Q: The target is a LuxR family transcriptional regulator from unclassified Gemmatimonadota, possibly just one domain of it: MDRKAAIRQYKETPRTMGVAVLRNARNGKAFVFAGRDISSLINRNQAQLRLKGHSNRVLQEEWNTMGQECFTFEVVDTLTPPADAPAYDPTEDLKALEALWMEKLAPYEPAGYHRPPRIRG

The starting nanobody, numbered sequentially along its chain, is: QVQLVESGGGLVQAGGSLRLSCAASGIWSSIRIMGWYRQAPGKERELVAGILMRTGQTYYADSVKGRFTISRDNAKNTVYLQMNSLKPEDTAVYYCAARIRSPDSEQYWGQGTQVTVSS

Predicted structure:
């Protein structure tokens, strides 16, 4: 696919806002992420893992040693803009939705790939 | 600042129903998610249901999906949890929680309401 055609296809493809989970089927660990274009974000995470450049070191190590076939990506939720709201900014709703899924799945070390939240004091 | 008050708990036989209410005071329009959590004795608090306040999207724990329904009434600044087909394992203190619009995403909690399901 040439560069101009790829750009045109990207612009014409609908974007879905939402939350996705990467799961390691062998040990049950999860990595949660959210964004305005969840499909592109899944592709970015997968590409980073394949190129050994993902920022989550434990996830990258397990991907390398256990093999990519142990891992699945799933869109677990989507964020639909309110009807008739042309000035809708999804930033805070996406953060809130991601936080809800973090609480639901509790994907923190050692049971998941996320570091526990810092205690502020 | 947001203050949350739960009501509607009580004693009910297995198979029965209860409707919990959570009235919010303060800056209602700043609330992004409201939810219900529960804590049984000796167990950790767990998320039961949630609702996005601007979209109406809902979320449920697997253990209550199909039996519980979360809903909202913006005119009354109130969120509800309709609990049907109750089981003894649903026995817990139920807490209402709200996340506001903020960089901090702080969560506010109510005082809790007891739900007891007898066999």
């Amino acid at each position: 696919m040439d560069r101009k055609a790829a750009i045109r296809q990207y612009k014409e493809t609908p974007r879905t806002m939402g939350v996705a989970v990467l799961r390691n089927a062998r040990n049950g660990k999860a990595f949660v992420f959210a964004g305005r274009d969840i499909s592109s974000l899944i592709n970015r995470n997968q590409a980073q893992l394949r190129l050994k450049g993902h920022s989550n070191r434990v996830l990258q190590e397990e991907w390398n040693t256990m093999g990519q076939e142990c891992f699945t990506f799933e869109v677990v939720d989507t964020l639909t803009p309110p009807a008739d709201a042309p000035a809708y900014d999804p930033t805070e709703d996406l953060k809130a939705l991601e936080a809800l899924w973090m609480e639901k799945l509790a994907p923190y070390e050692p049971a998941g790939y996320h570091r526990p939240p810092r205690i502020r004091g | 600042q947001v203050q949350l008050v739960e009501s509607g708990g009580g004693l009910v036989q297995a198979g029965g129903s209860l409707r919990l209410s959570c009235a919010a005071s303060g800056i209602w329009s700043s609330i992004r998610i409201m939810g219900w959590y529960r804590q049984a004795p000796g167990k950790e608090r767990e998320l039961v249901a949630g609702i996005l306040m601007r979209t109406g999207q809902t979320y449920y724990a697997d253990s209550v999906k199909g039996r519980f329904t979360i809903s909202r009434d913006n005119a009354k600044n109130t969120v509800y949890l309709q609990m049907n087909s109750l089981k003894p394992e649903d026995t817990a203190v139920y807490y209402c929680a709200a996340r506001i619009r903020s960089p901090d995403s702080e969560q506010y909690w109510g005082q809790g309401t007891q739900v007891t399901v007898s066999s």

A: Every structure and binding effect here is computed, and none is measured.

Q: In the starting design, our first reference, R32 in CDR1 forms a salt bridge with the target's D93, and Q57 in CDR2 hydrogen-bonds to the backbone of the target's T78 and T80. What is the impact of R32H+Q57S on binding strength?

A: Predicted binding strength decreases sharply, and the mutant has no reliable docked position. Histidine is mostly uncharged and serine is short, so both contacts may be lost, though the two effects can't be separated.

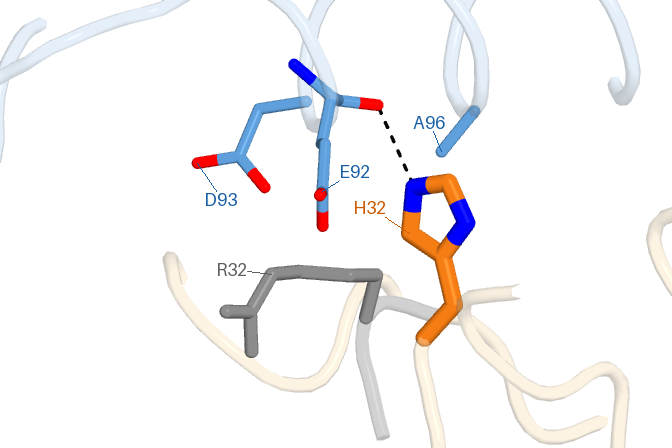
R32H near the target's E92, D93 and A96, with the old side chain gray, the new one orange and target residues blue. The close-ups each come from a single predicted structure, whose polar contacts are dashed; a bond that most other predictions lack is treated as absent in the text.

Q: L52 in CDR2 rests against the target's L97. If the binder carried L52E, would binding get stronger?

A: No, it is predicted to weaken greatly, with no dependable placement on the target. Burying a carboxylate against leucine, close to the target's acidic D93, is probably costly.

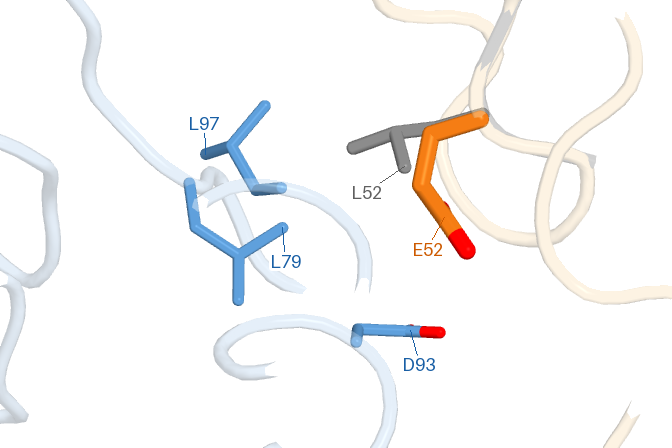
L52E, laid onto the reference's pose, with the target's L79, D93 and L97.

Q: R54 in CDR2 lies against the target's Y88 and pairs with its D93, while D104 in CDR3 has no steady partner. True or false: R54L+D104Y would cost some binding.

A: True, predicted binding is lost, and the docking becomes uncertain. Leucine cannot replace the salt bridge, which is a plausible cause, but D104Y may contribute too.

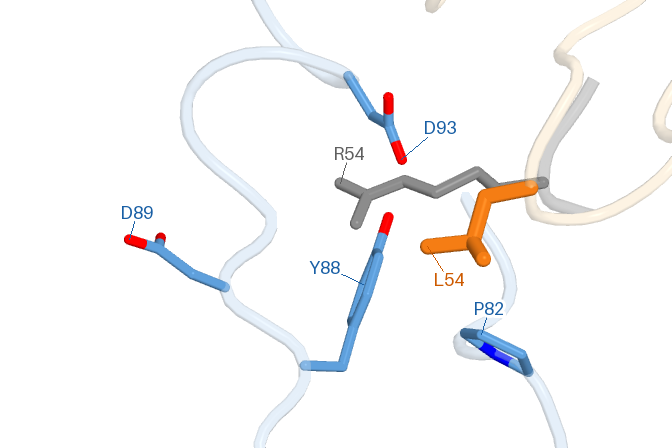
R54L with the target's P82, Y88, D89 and D93.

Q: Y59 in CDR2 hydrogen-bonds to the target's D77 and leans on D77, L97 and L100. Which direction does affinity move with Y59D?

A: Downward, in the prediction, and no trustworthy pose emerges. Aspartate likely gives up the hydrophobic contact with the leucines while bringing a negative charge near the target's D77.

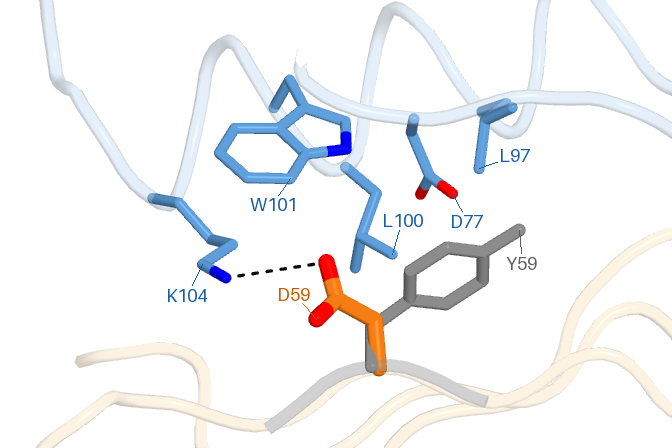
Y59D with the target's D77, L97, L100, W101 and K104.

Q: The binder's R32 pairs with the target's D93, and R99 in CDR3 touches the target's A99 and pairs with E103. True or false: relative to the reference, R32Y+R99V would favor binding.

A: False; it is predicted to disfavor binding heavily, and the arrangement of the complex is in doubt. Removing two positive charges that face acidic residues is the likely reason, with each one's share unknown.

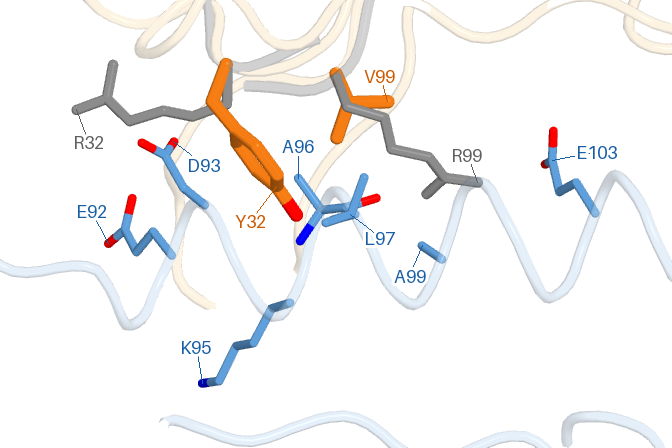
R32Y+R99V, laid onto the reference's pose, with target residues including E92, D93, A99 and E103.

Q: S105 in CDR3 makes no lasting contact with the target. I only have budget for mutants that improve binding. Does S105L qualify?

A: It qualifies; predicted binding goes up, and this mutant becomes the reference. The leucine settles against the target's K95 and A96, although the binder's R54 loses its contact with Y88. The gain probably comes from covering alanine's methyl group and lysine's hydrocarbon stem, which serine is too small and polar to do.

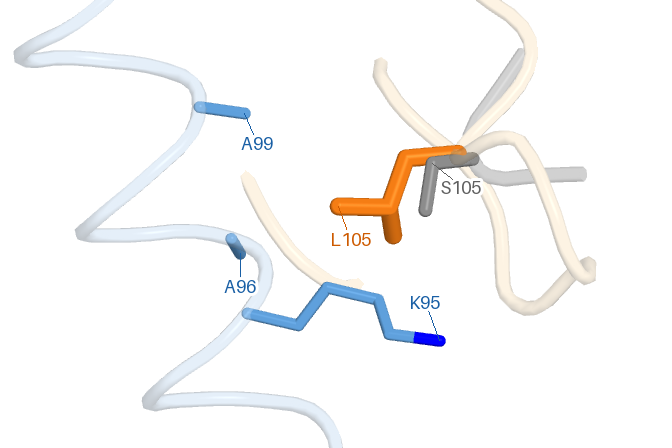
S105L with the target's K95, A96 and A99.

Q: R101 in CDR3 lies against the target's E92. How does R101A affect binding strength?

A: Computed binding strength increases, so R101A joins S105L in the reference. The alanine only grazes E92, and the contacts don't explain the gain. The arginine was not forming a salt bridge there, which may be why it is dispensable.

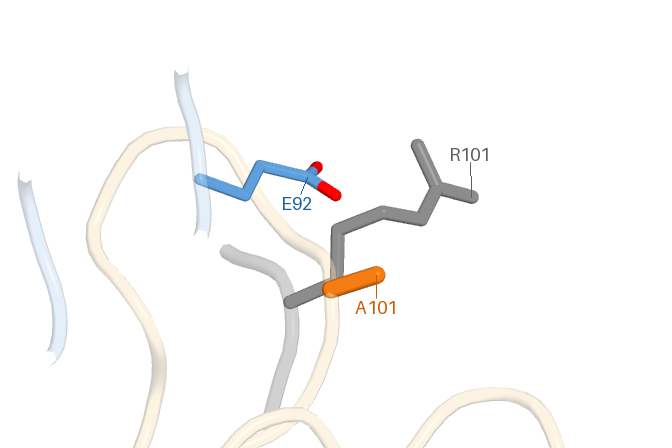
R101A beside the target's E92.

Q: In this reference, the binder's R32 rests on the target's E92 and forms its salt bridge there. Would R32K make binding stronger?

A: No, it is expected to weaken instead. Lysine hardly reaches E92 or D93. The binder's D104 gains a salt bridge with the target's R120, but framework residue Y37 loses a hydrogen bond to the target's E103. Charge alone seems insufficient here; arginine's reach and broad guanidinium group probably matter.

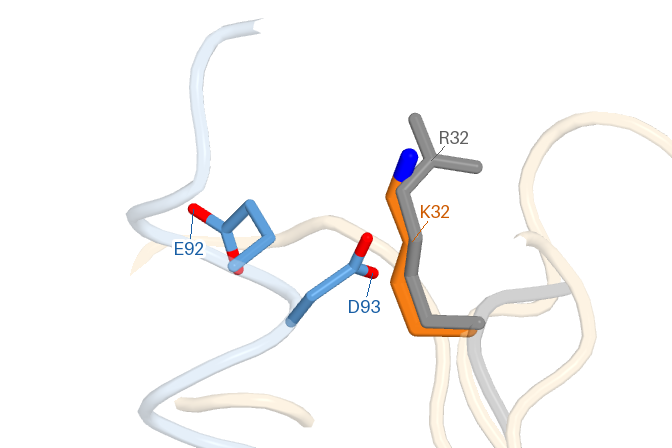
R32K with the target's E92 and D93.

Q: The binder's L105 sits against the target's K95 and A96. True or false: L105P would cost some binding.

A: True, by the prediction. Proline keeps no steady contact, and the binder's P103 loses its backbone hydrogen bond to K95, though its A101 now meets the target's E92. Proline likely lacks the reach of leucine and may also reshape the loop.

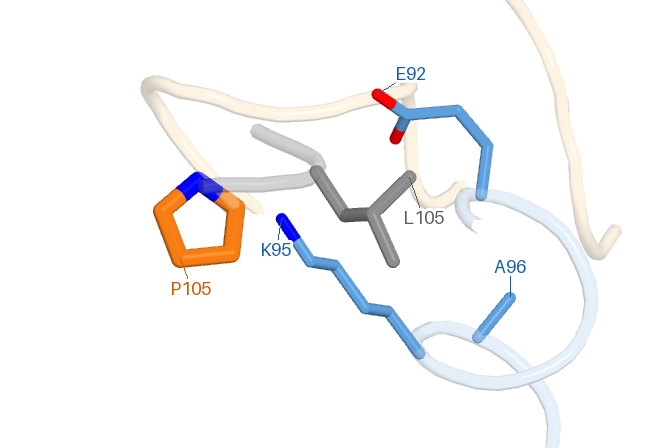
L105P with the target's E92, K95 and A96.

Q: The binder's L52 now lightly brushes the target's L79, D93, A96 and L97, and S102 in CDR3 just skims E92. Which way does affinity move with L52Y+S102E?

A: Steeply downward, as modelled, with no credible pose. Tyrosine may be too bulky for that space, and glutamate may repel the target's E92. Either or both could be responsible.

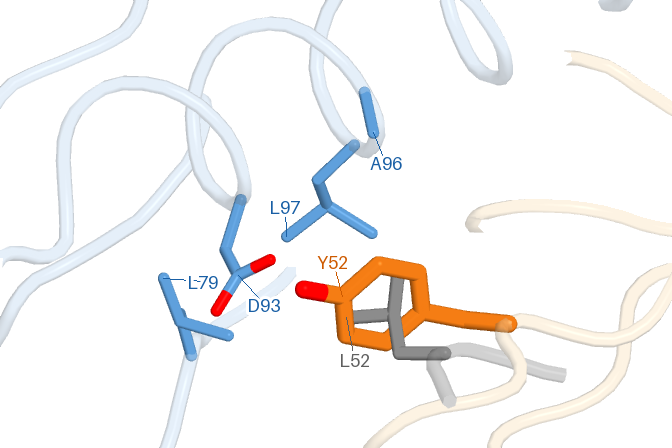
L52Y with the target's L79, D93, A96 and L97.

Q: The binder's R54 now hydrogen-bonds to the backbone of the target's D89, and both touches and forms a salt bridge with D93. True or false: R54Y would favor binding over the reference.

A: False; it is predicted to disfavor binding. The ring lies against the target's P82 and Y88, but arginine's polar bonds are gone. Also lost are the binder's R32 bridge to E92, its Q57 contact with L79 and its P103 backbone bond to K95. Ring packing seems a poor trade for a charged anchor.

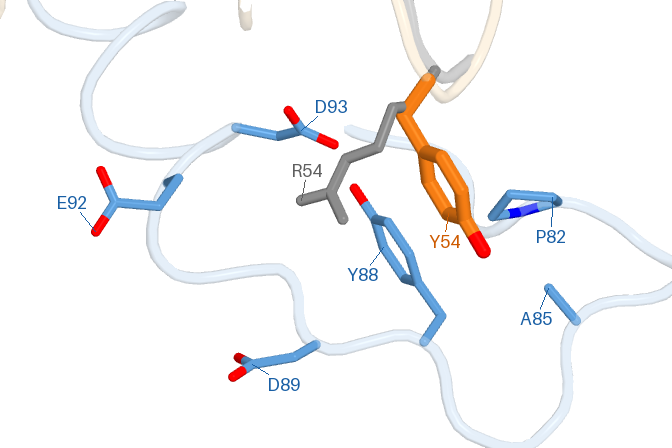
R54Y with target residues including P82, Y88, D89 and D93.

Q: The binder's R99 forms a salt bridge with the target's E103. Does R99N earn a place in my budget for improvements?

A: It doesn't; predicted binding goes down. Asparagine finds no steady partner, and the binder's Y37 loses its hydrogen bond to E103. Framework residue L47 shifts from the target's L100 to E103, and the binder's L52 closes on A96 and L97. That repacking apparently cannot make up for losing a long, positive side chain.

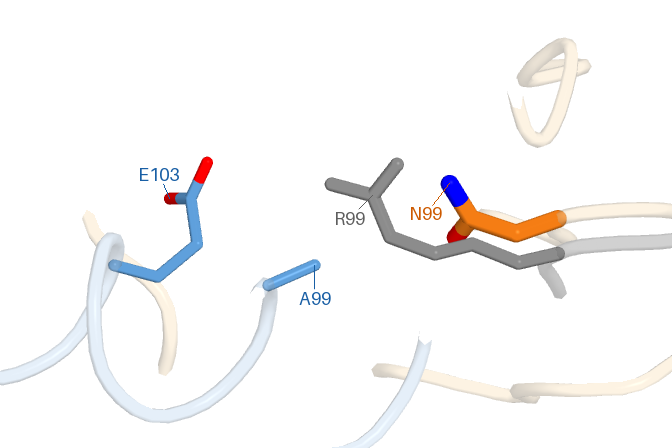
R99N with the target's A99 and E103.

Q: In CDR3, S102 skims the target's E92, and the backbone of P103 hydrogen-bonds to the target's K95. What does S102K+P103R do to binding strength?

A: Predicted binding strength is essentially unaffected, and the reference stays. The lysine barely meets E92, and the arginine holds no steady contact, so the bond to K95 is gone. Added positive charge seems to offer little when it forms no salt bridge.

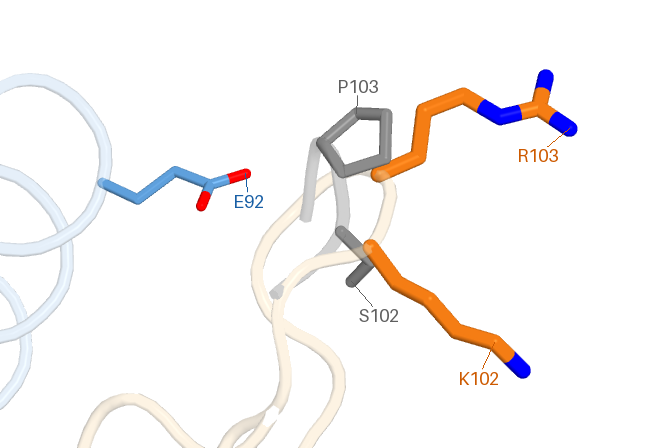
S102K+P103R near the target's E92.

Q: If the binder carried L105E, replacing the leucine that covers the target's K95 and A96, would it bind more strongly?

A: No, the prediction is weaker binding. Glutamate ends up close to the like charge of the target's E92, and the binder loses both the R32 bridge to E92 and the P103 bond to K95. Repulsion and lost hydrophobic contact are the likely causes.

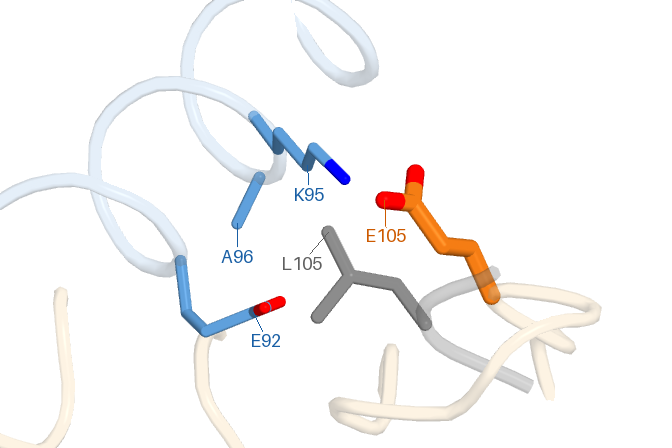
L105E with the target's E92, K95 and A96.

Q: Take the binder's R54 again, with its bonds to the target's D89 and D93. True or false: R54W would cost some binding.

A: True, and the predicted loss is large. Like tyrosine, tryptophan rests on the target's P82 and Y88. The binder's A101 gains contact with E92, but the R32 bridge and the P103 backbone bond disappear. Neither ring can pair with D93, and the bigger one may be harder to accommodate.

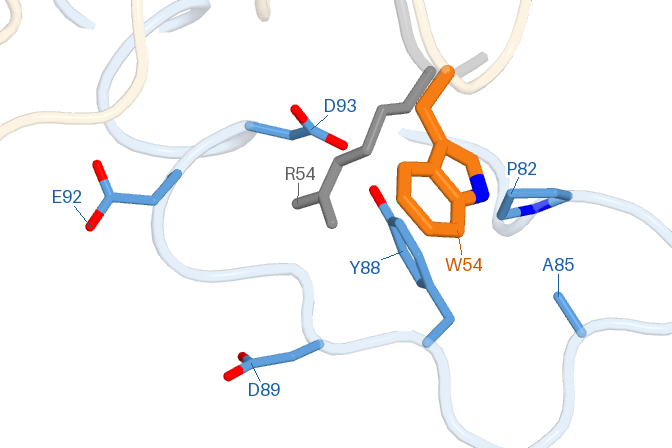
R54W with target residues including P82, Y88, D89 and D93.

Q: I33 in CDR1 sits against the target's A96 and L100. Where does affinity go with I33T?

A: Nowhere much; predicted affinity stays put, and the reference is unchanged. Threonine only grazes A96 and no longer reaches L100, which suggests that isoleucine's packing contributes little.

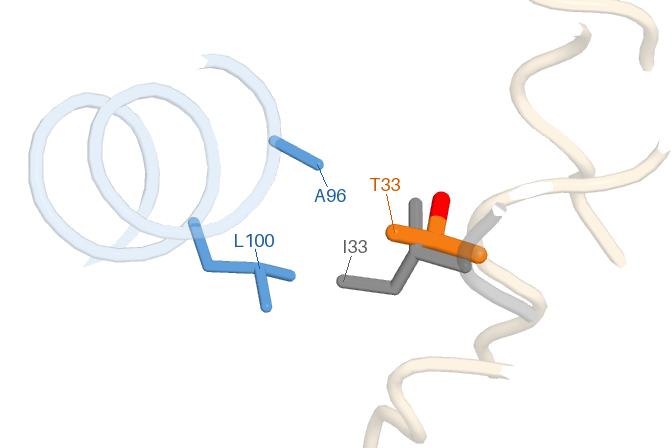
I33T with the target's A96 and L100.

Q: The binder's I33 touches the target's A96 and L100, and its Y59 leans on D77, L97 and L100. True or false: I33D+Y59V would favor binding over the reference.

A: True, by a wide predicted margin, and both mutations are kept. The binder's D33 touches A96, while V59 nestles against the target's L100, W101 and K104. The binder's L47 gains contact with E103, and its L52 with A96 and L97. A compact hydrophobic residue at 59 may let the surfaces fit more closely, without the charge that Y59D brought. Neither mutation appears alone, though, so neither can take the credit.

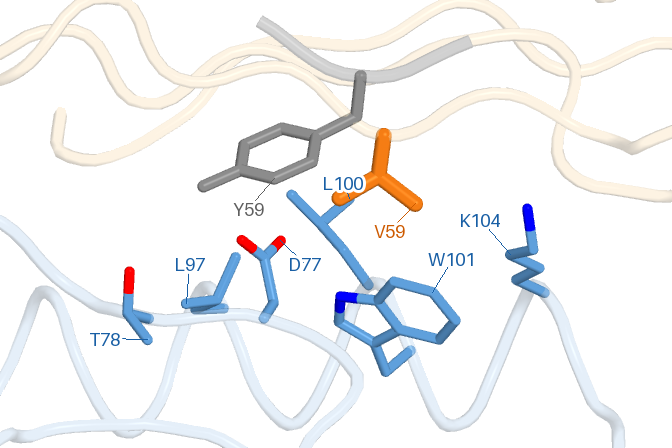
Y59V with the target's D77, T78, L97, L100, W101 and K104.

Q: Which design is best overall?

A: The one carrying I33D+Y59V+R101A+S105L. It is predicted to bind far better than the start, with a confidently modelled interface: QVQLVESGGGLVQAGGSLRLSCAASGIWSSIRDMGWYRQAPGKERELVAGILMRTGQTVYADSVKGRFTISRDNAKNTVYLQMNSLKPEDTAVYYCAARIASPDLEQYWGQGTQVTVSS

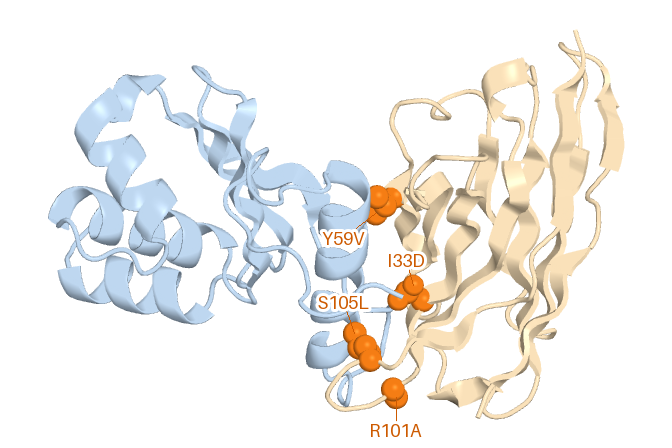
The whole final complex, target pale blue and binder pale orange, with side chains that differ from the start as orange spheres.

Q: What does this target want from a binder?

A: The predictions favor arginines at binder positions 32, 54 and 99, pairing with the target's E92, D93 and E103. They also favor aliphatic side chains along the same helical stretch: L52 on the target's A96 and L97, L105 on E92, K95 and A96, and V59, in the company of D33, on L100, W101 and K104. Position 101 does better as alanine than arginine, and 33 need not be hydrophobic.

Around these, the binder's Q57 bonds to the backbone of the target's T78 and T80, and the backbone of CDR3 bonds to E92 and K95. The framework helps as well, with Y37 bonding to the target's E103, L47 covering L100, and Y60 and D62 holding K104.

The predictions disfavor acidic residues at binder positions 52, 59 and 105, proline at 105, aromatic rings at 54, and shorter substitutes for the arginines at 32 and 99, even lysine in the case of 32.